Side-chain substitutions in a minibinder against a Penicillium putative gamma-glutamylcyclotransferase

The target is a putative gamma-glutamylcyclotransferase from Penicillium.

Target sequence: MNRAQPGPMARKFIKANLEAPQKDQPPLDSLYSEVDWSYYPFQSQYYFFYGSLMDPATLARVLQLPEAPRLRPAKVIGYHTELWGPYPALLDGPPLHSVEGFACEILQKKHSDLLQAYETVAYCLKPCFIDLLDGVHGVETVEGATFIWDGDRTELRDGDFNLKHYLREQSLERLD

Starting binder sequence: EIIKIFLILRQLQKIQKFIENGNYTKKEAKELIEIISTLIKILSSVTDEDLKEMKDDFKKKLEKAKEYLEEYVEEEEEFQ

Folding the sequences together gives this model.
């Protein structure tokens, strides 16, 4: 196992960063997480989907459109997922952990409202960076938003979401 | 632009903690270098003068982290 260990150089780097003079400020990330971004005015931006909304038919139905808007393959970095029953829940994660999914430009407030209603109070909309994987010149990182778990963490279980499996289960339930 | 700064801060703090823990491979360090390079590029696009101090501070910290990881990636282990 070729994992780094704290050595003299690592200790020197950590010490220099901890002793960097200066701004004795609380971390802005803690302040950021306390802000309810869902109350900011709507803006046209990409939304990242990692659950049922990756299915174009589901997305079109939720948005009340005859066909889905363009879904671009995408990922977000620094998150991980767990399961809330059959649904995935996005949570803060290690800096190298990525979650693959799809991104779609949401151009009207009406559509954002429909997405938020579909996700319910168990999730909240928060800004994020989204890596678009289909760029002509490689990966393109854009600003956007995604739905973060805002419910009870004790209801979550380890596991991975699989869209094909989810859709198959939905079809079986409808046959009843 | 302020949302960019907050998102970069969130990632910067996670990167610093990851390095402090010191349990990573050269492959992981290379991946993190690419992530840091992207964050520096995004940060450099911030032009708001009211954000200049945060921009300069975060860029300096990201560059130090990148330099540290680059030295680790270039490190060679001695064999008996």
């Amino acid at each position: 196992m070729n994992r780094a260990q704290p050595g003299p150089m690592a200790r020197k780097f950590i010490k220099a960063n901890l002793e960097a003079p200066q701004k004795d400020q609380p971390p802005l990330d803690s302040l950021y997480s306390e802000v309810d971004w869902s109350y900011y005015p709507f803006q046209s931006q990409y939304y990242f989907f990692y659950g049922s909304l990756m299915d174009p038919a589901t997305l079109a139905r939720v948005l009340q459109l005859p066909e889905a808007p363009r879904l671009r393959p995408a990922k977000v970095i620094g998150y991980h997922t767990e399961l809330w029953g059959p649904y995935p829940a996005l949570l803060d994660g290690p800096p190298l952990h990525s979650v693959e999914g799809f991104a779609c430009e949401i151009l009207q407030k009406k559509h954002s409202d429909l997405l938020q209603a579909y996700e319910t109070v168990a999730y909240c909309l928060k800004p994020c960076f989204i890596d678009l994987l289909d760029g002509v010149h490689g990966v393109e990182t854009v600003e956007g938003a995604t739905f973060i778990w805002d419910g009870d963490r004790t209801e979550l279980r380890d596991g991975d979401f699989n869209l094909k499996h989810y859709l198959r289960e939905q079809s079986l339930e409808r046959l009843d | 632009e302020i949302i960019k700064i907050f998102l970069i801060l969130r990632q910067l703090q996670k990167i610093q903690k990851f390095i402090e823990n010191g349990n990573y491979t050269k492959k992981e360090a290379k991946e993190l270098i690419e992530i840091i390079s992207t964050l520096i590029k995004i940060l450099s696009s911030v032009t708001d003068e009211d954000l200049k101090e945060m921009k300069d501070d975060f860029k300096k910290k990201l560059e130090k982290a990148k330099e540290y990881l680059e030295e680790y990636v270039e490190e060679e282990e001695e064999f008996q």

All structures and effects described here are computational predictions, and none has been measured in the laboratory.

The substitution E20->A, in the binder's first helix, leaves predicted binding essentially unchanged. The glutamate has no persistent contact with the target, and the alanine only grazes target I14 and K15, so little is given up or added. The starting design remains the reference against which the next is compared.

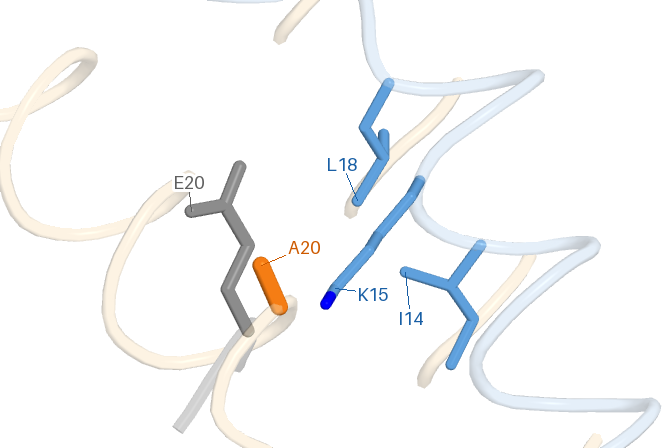
E20->A beside target I14, K15 and L18, with the old side chain in gray, the new one in orange and target residues in blue. Dashes in these pictures mark polar contacts in a single prediction; some don't hold up in repeat predictions, and the text doesn't count them.

In the second helix, E28->M is predicted neither to strengthen nor to weaken binding. Methionine rests against target L96 just as glutamate does, while binder F6 loses contact with target W37. The nonpolar stem of glutamate may already supply what this leucine needs, and E28 stays.

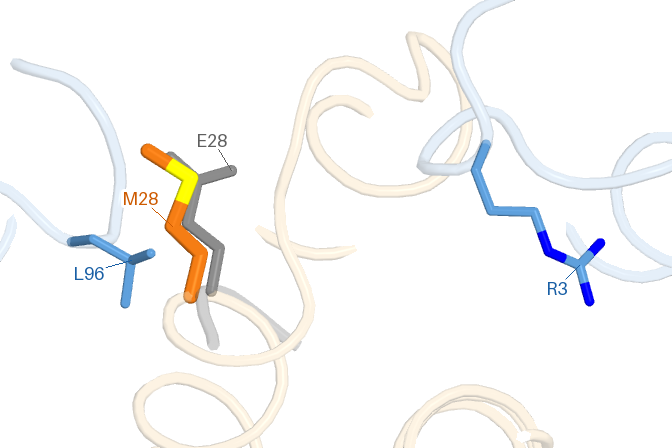
E28->M with target R3 and L96.

T25->D, in the loop between the first two helices, brings no clear predicted gain or loss. Threonine brushes target R3 and A4, and aspartate brushes target N2 and R3 without forming a salt bridge to the arginine. Binder I3 also parts from target W37. The substitution is not kept.

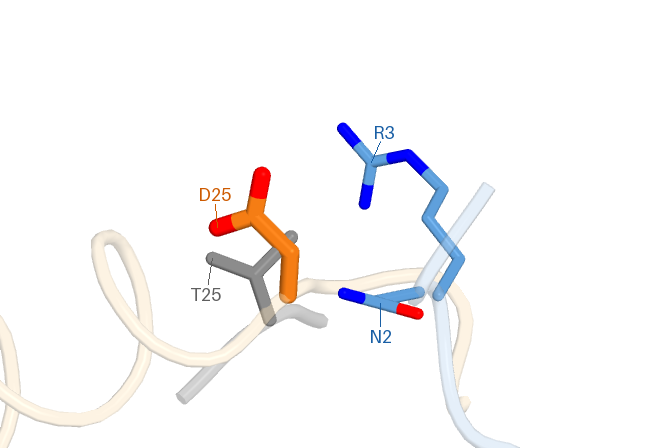
T25->D near target N2 and R3.

Predicted binding is also about level after Y24->F, in the same loop. The tyrosine's backbone forms a hydrogen bond with the backbone of target A4, whereas with phenylalanine the binder repositions and this residue has no lasting contact. That bond therefore seems dispensable, although the reference keeps Y24.

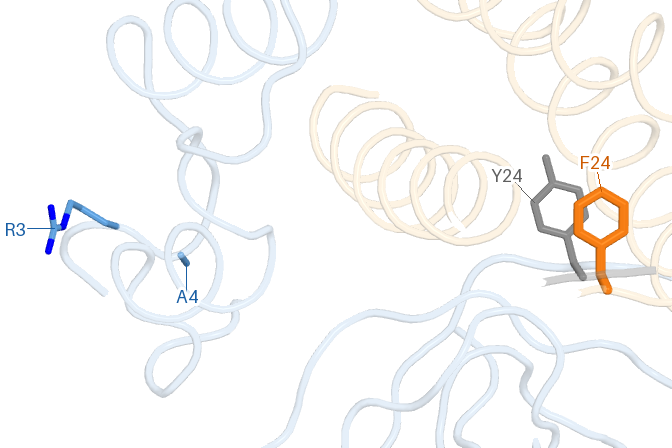
Y24->F alongside target R3 and A4.

Returning to the first helix, E20->L has no appreciable effect on predicted binding. Unlike the glutamate, leucine lies against target I14 and K15, and its backbone hydrogen-bonds to target R11. These added contacts evidently do not amount to an advantage, and the design is set aside.

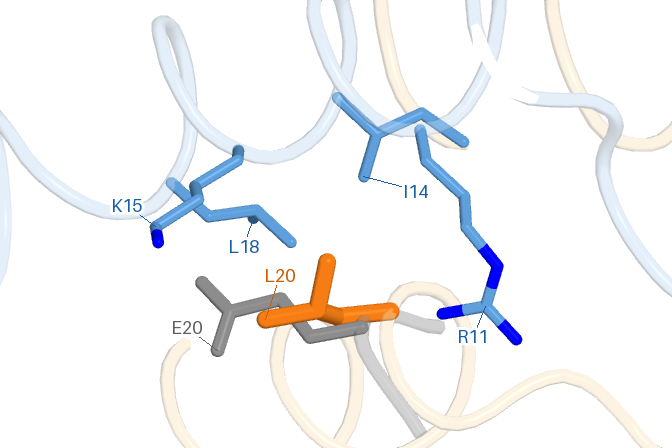
E20->L among target R11, I14, K15 and L18.

With E20->V, the prediction again stays close to that of the reference. Valine, like glutamate, finds no stable partner on the target, and binder I3 loses contact with target W37. Charged, small and branched nonpolar residues all fare alike here, suggesting that position 20 contributes little. E20 is retained.

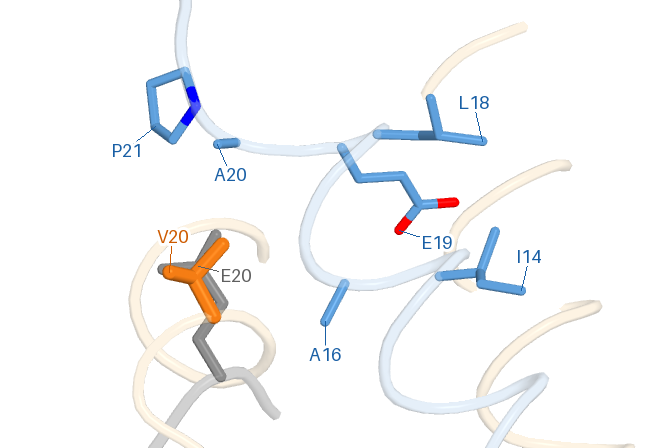
E20->V with target I14, A16, L18, E19, A20 and P21.

R10->Y, in the first helix, is predicted to strengthen binding. The arginine lies against target Y79 and forms a salt bridge with target D92. Tyrosine replaces that bridge with a hydrogen bond to D92 and sets its ring against both D92 and target Y32. The binder also settles differently, bringing its L9 onto target L31. A plausible reading is that this site suits an aromatic ring that covers nonpolar surface while its hydroxyl satisfies the aspartate. This design becomes the reference.

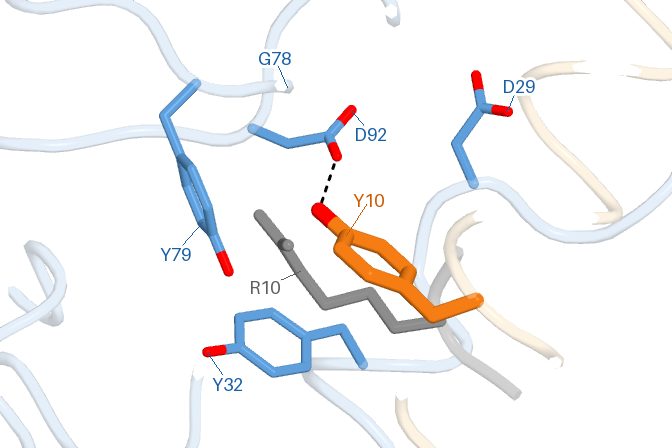
R10->Y amid target D29, Y32, G78, Y79 and D92.

The second-helix substitution I35->Y makes little difference to predicted binding. Both side chains rest on target I77, so the ring appears to be an adequate substitute for isoleucine. Elsewhere, binder I3 exchanges target Y40 for E143, binder Y10 reaches target L31, and binder E28 leaves target L96. The reference keeps I35.

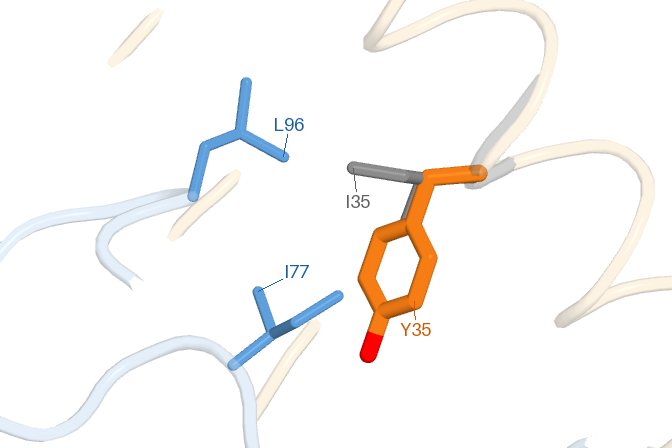
I35->Y with target I77 and L96, the old binder superimposed on the new pose.

A predicted gain follows from M54->A, in the third helix. Methionine presses against target I14, whereas alanine only skims target I14 and L18. The contacts alone do not explain the improvement, though removing a long, flexible side chain may let this target helix sit more comfortably against the binder. A54 joins Y10 in the new reference.

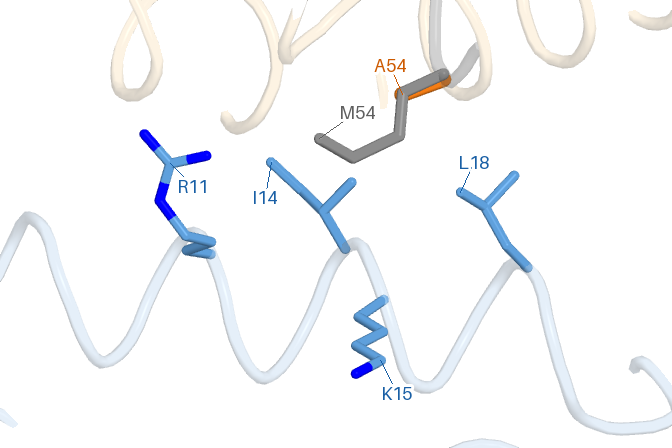
M54->A facing target R11, I14, K15 and L18.

I15->L, in the first helix, is predicted to impair binding. Either isomer makes only glancing contact with target P95, but in the leucine design binder Y10 no longer meets target Y79. The cost may thus be indirect, with the different branching disturbing how the helix presents its tyrosine. I15 is retained.

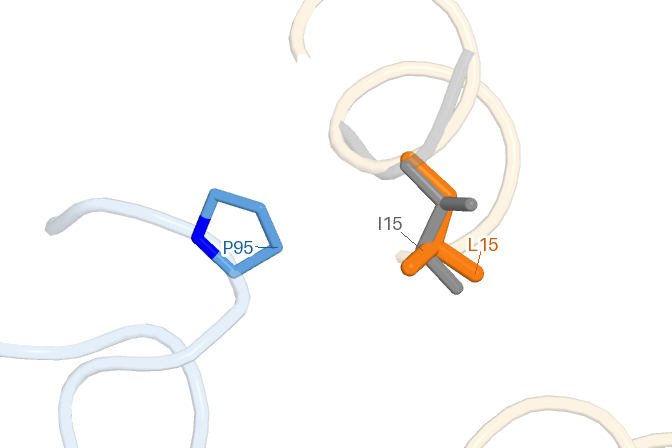
I15->L next to target P95.

In the second helix, I35->E is predicted to diminish binding. Isoleucine sits firmly on target I77, while glutamate merely grazes target I77, P95 and L96. Since tyrosine preserves the I77 contact and is tolerated, the likely cause is the loss of nonpolar packing, together with a charge placed beside hydrophobic residues. The reference is unchanged.

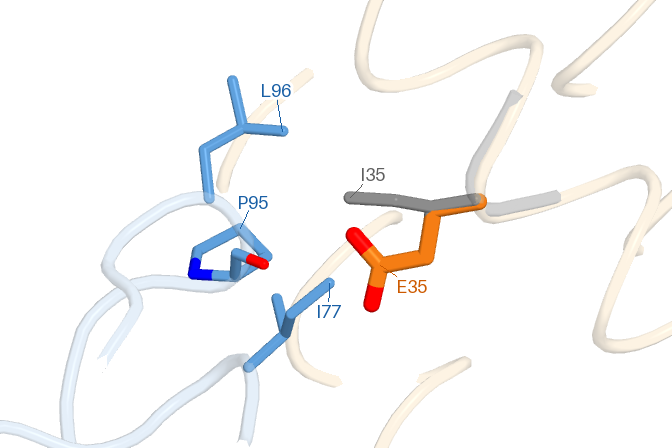
I35->E beside target I77, P95 and L96.

Farther along that helix, I42->V is neutral for predicted binding. Valine is shorter by one carbon but still reaches target F129, as isoleucine does, so the extra length seems unnecessary. The substitution is not carried forward.

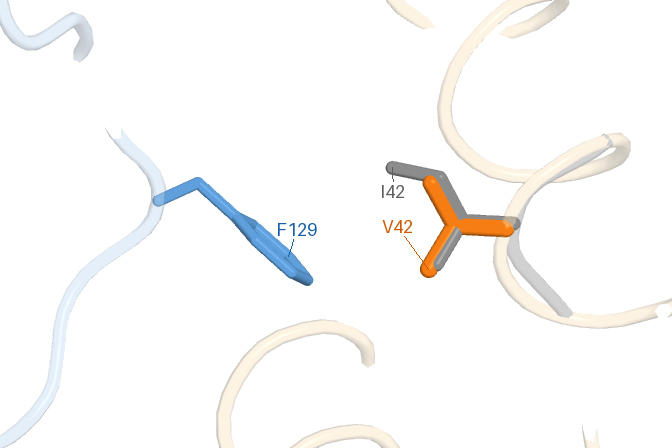
I42->V against target F129, with the old binder overlaid on the new pose.

Q11->H, in the first helix, is predicted to boost binding. Glutamine hydrogen-bonds to the backbone of target I77, and histidine gives up that bond to lie against target F129. Binder K14 also loses contact with target P95. Ring-to-ring packing on the phenylalanine probably outweighs these losses, and H11 enters the reference alongside Y10 and A54.

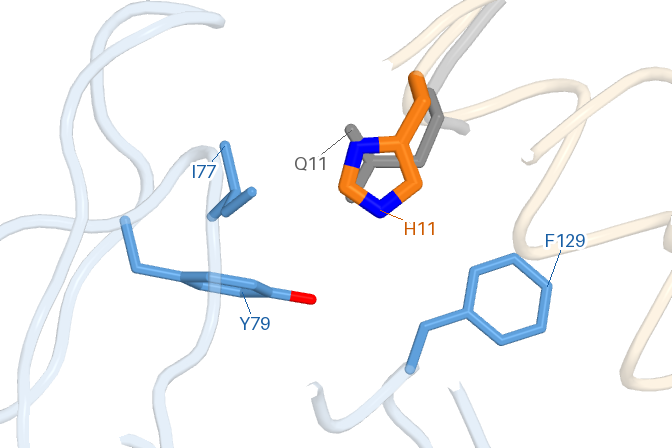
Q11->H with target I77, Y79 and F129.

K14->R, about one turn farther along, gives a predicted loss. Lysine forms a salt bridge with target D92 and hydrogen bonds to the backbone of target G78 and G93. Arginine keeps the G93 bond, but touches D92 without a salt bridge and loses G78, as does binder Y10. The charge is the same, so geometry is the likely difference: a compact ammonium group seems to fit among these oxygens better than a broad, flat guanidinium. K14 stays.

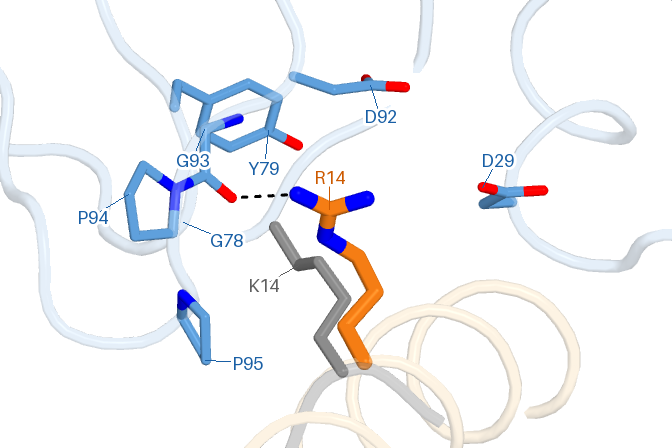
K14->R surrounded by target D29, G78, Y79, D92, G93, P94 and P95.

Shortening a first-helix side chain by L9->A leaves predicted binding much as it is. Leucine contacts target N17 and L31, and alanine retains only a light touch on L31. This packing apparently contributes little, and the reference keeps L9.

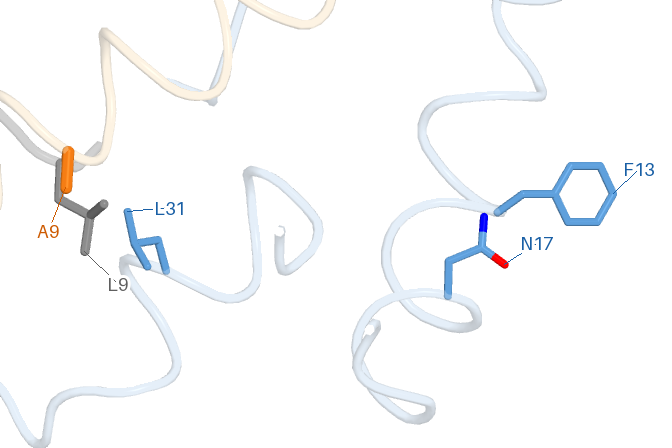
L9->A near target F13, N17 and L31.

The best design overall combines R10->Y, M54->A and Q11->H. It shows a large predicted gain over the starting binder, and its interface is modelled with confidence.

Final binder sequence: EIIKIFLILYHLQKIQKFIENGNYTKKEAKELIEIISTLIKILSSVTDEDLKEAKDDFKKKLEKAKEYLEEYVEEEEEFQ

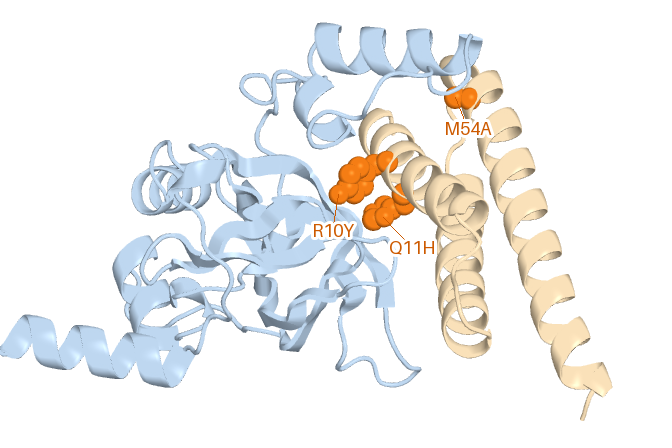
The final complex, with the target in pale blue, the binder in pale orange and side chains that differ from the start as orange spheres.

The predictions favor a binder whose first helix combines nonpolar packing with precisely placed polar groups around target D92. At binder position 10 they favor tyrosine, which in the final model lies against target L31, Y32 and Y79 and hydrogen-bonds to D92 and the G78 backbone. At position 14 they favor lysine, pairing with D92 and the backbone of target G78 and G93. Target F129 anchors a hydrophobic patch covered by binder L7, I8, L39 and I42, where a histidine ring at position 11 is preferred to glutamine. Binder I3 and F6 cover target W37, and binder F18 and L32 cover target L96, although no substitution probes these positions.

Binder position 35 calls for a nonpolar or aromatic side chain against target I77, and position 54 does better with a small alanine, which meets target L18 in the final model, than with methionine. Positions 9, 20, 24, 25, 28 and 42 tolerate the substitutions tried without predicted benefit. The changes to avoid, according to the predictions, are glutamate at 35, arginine at 14 and leucine at 15, the latter two showing that even a conservative exchange can be costly when it disturbs the contacts of Y10 or K14.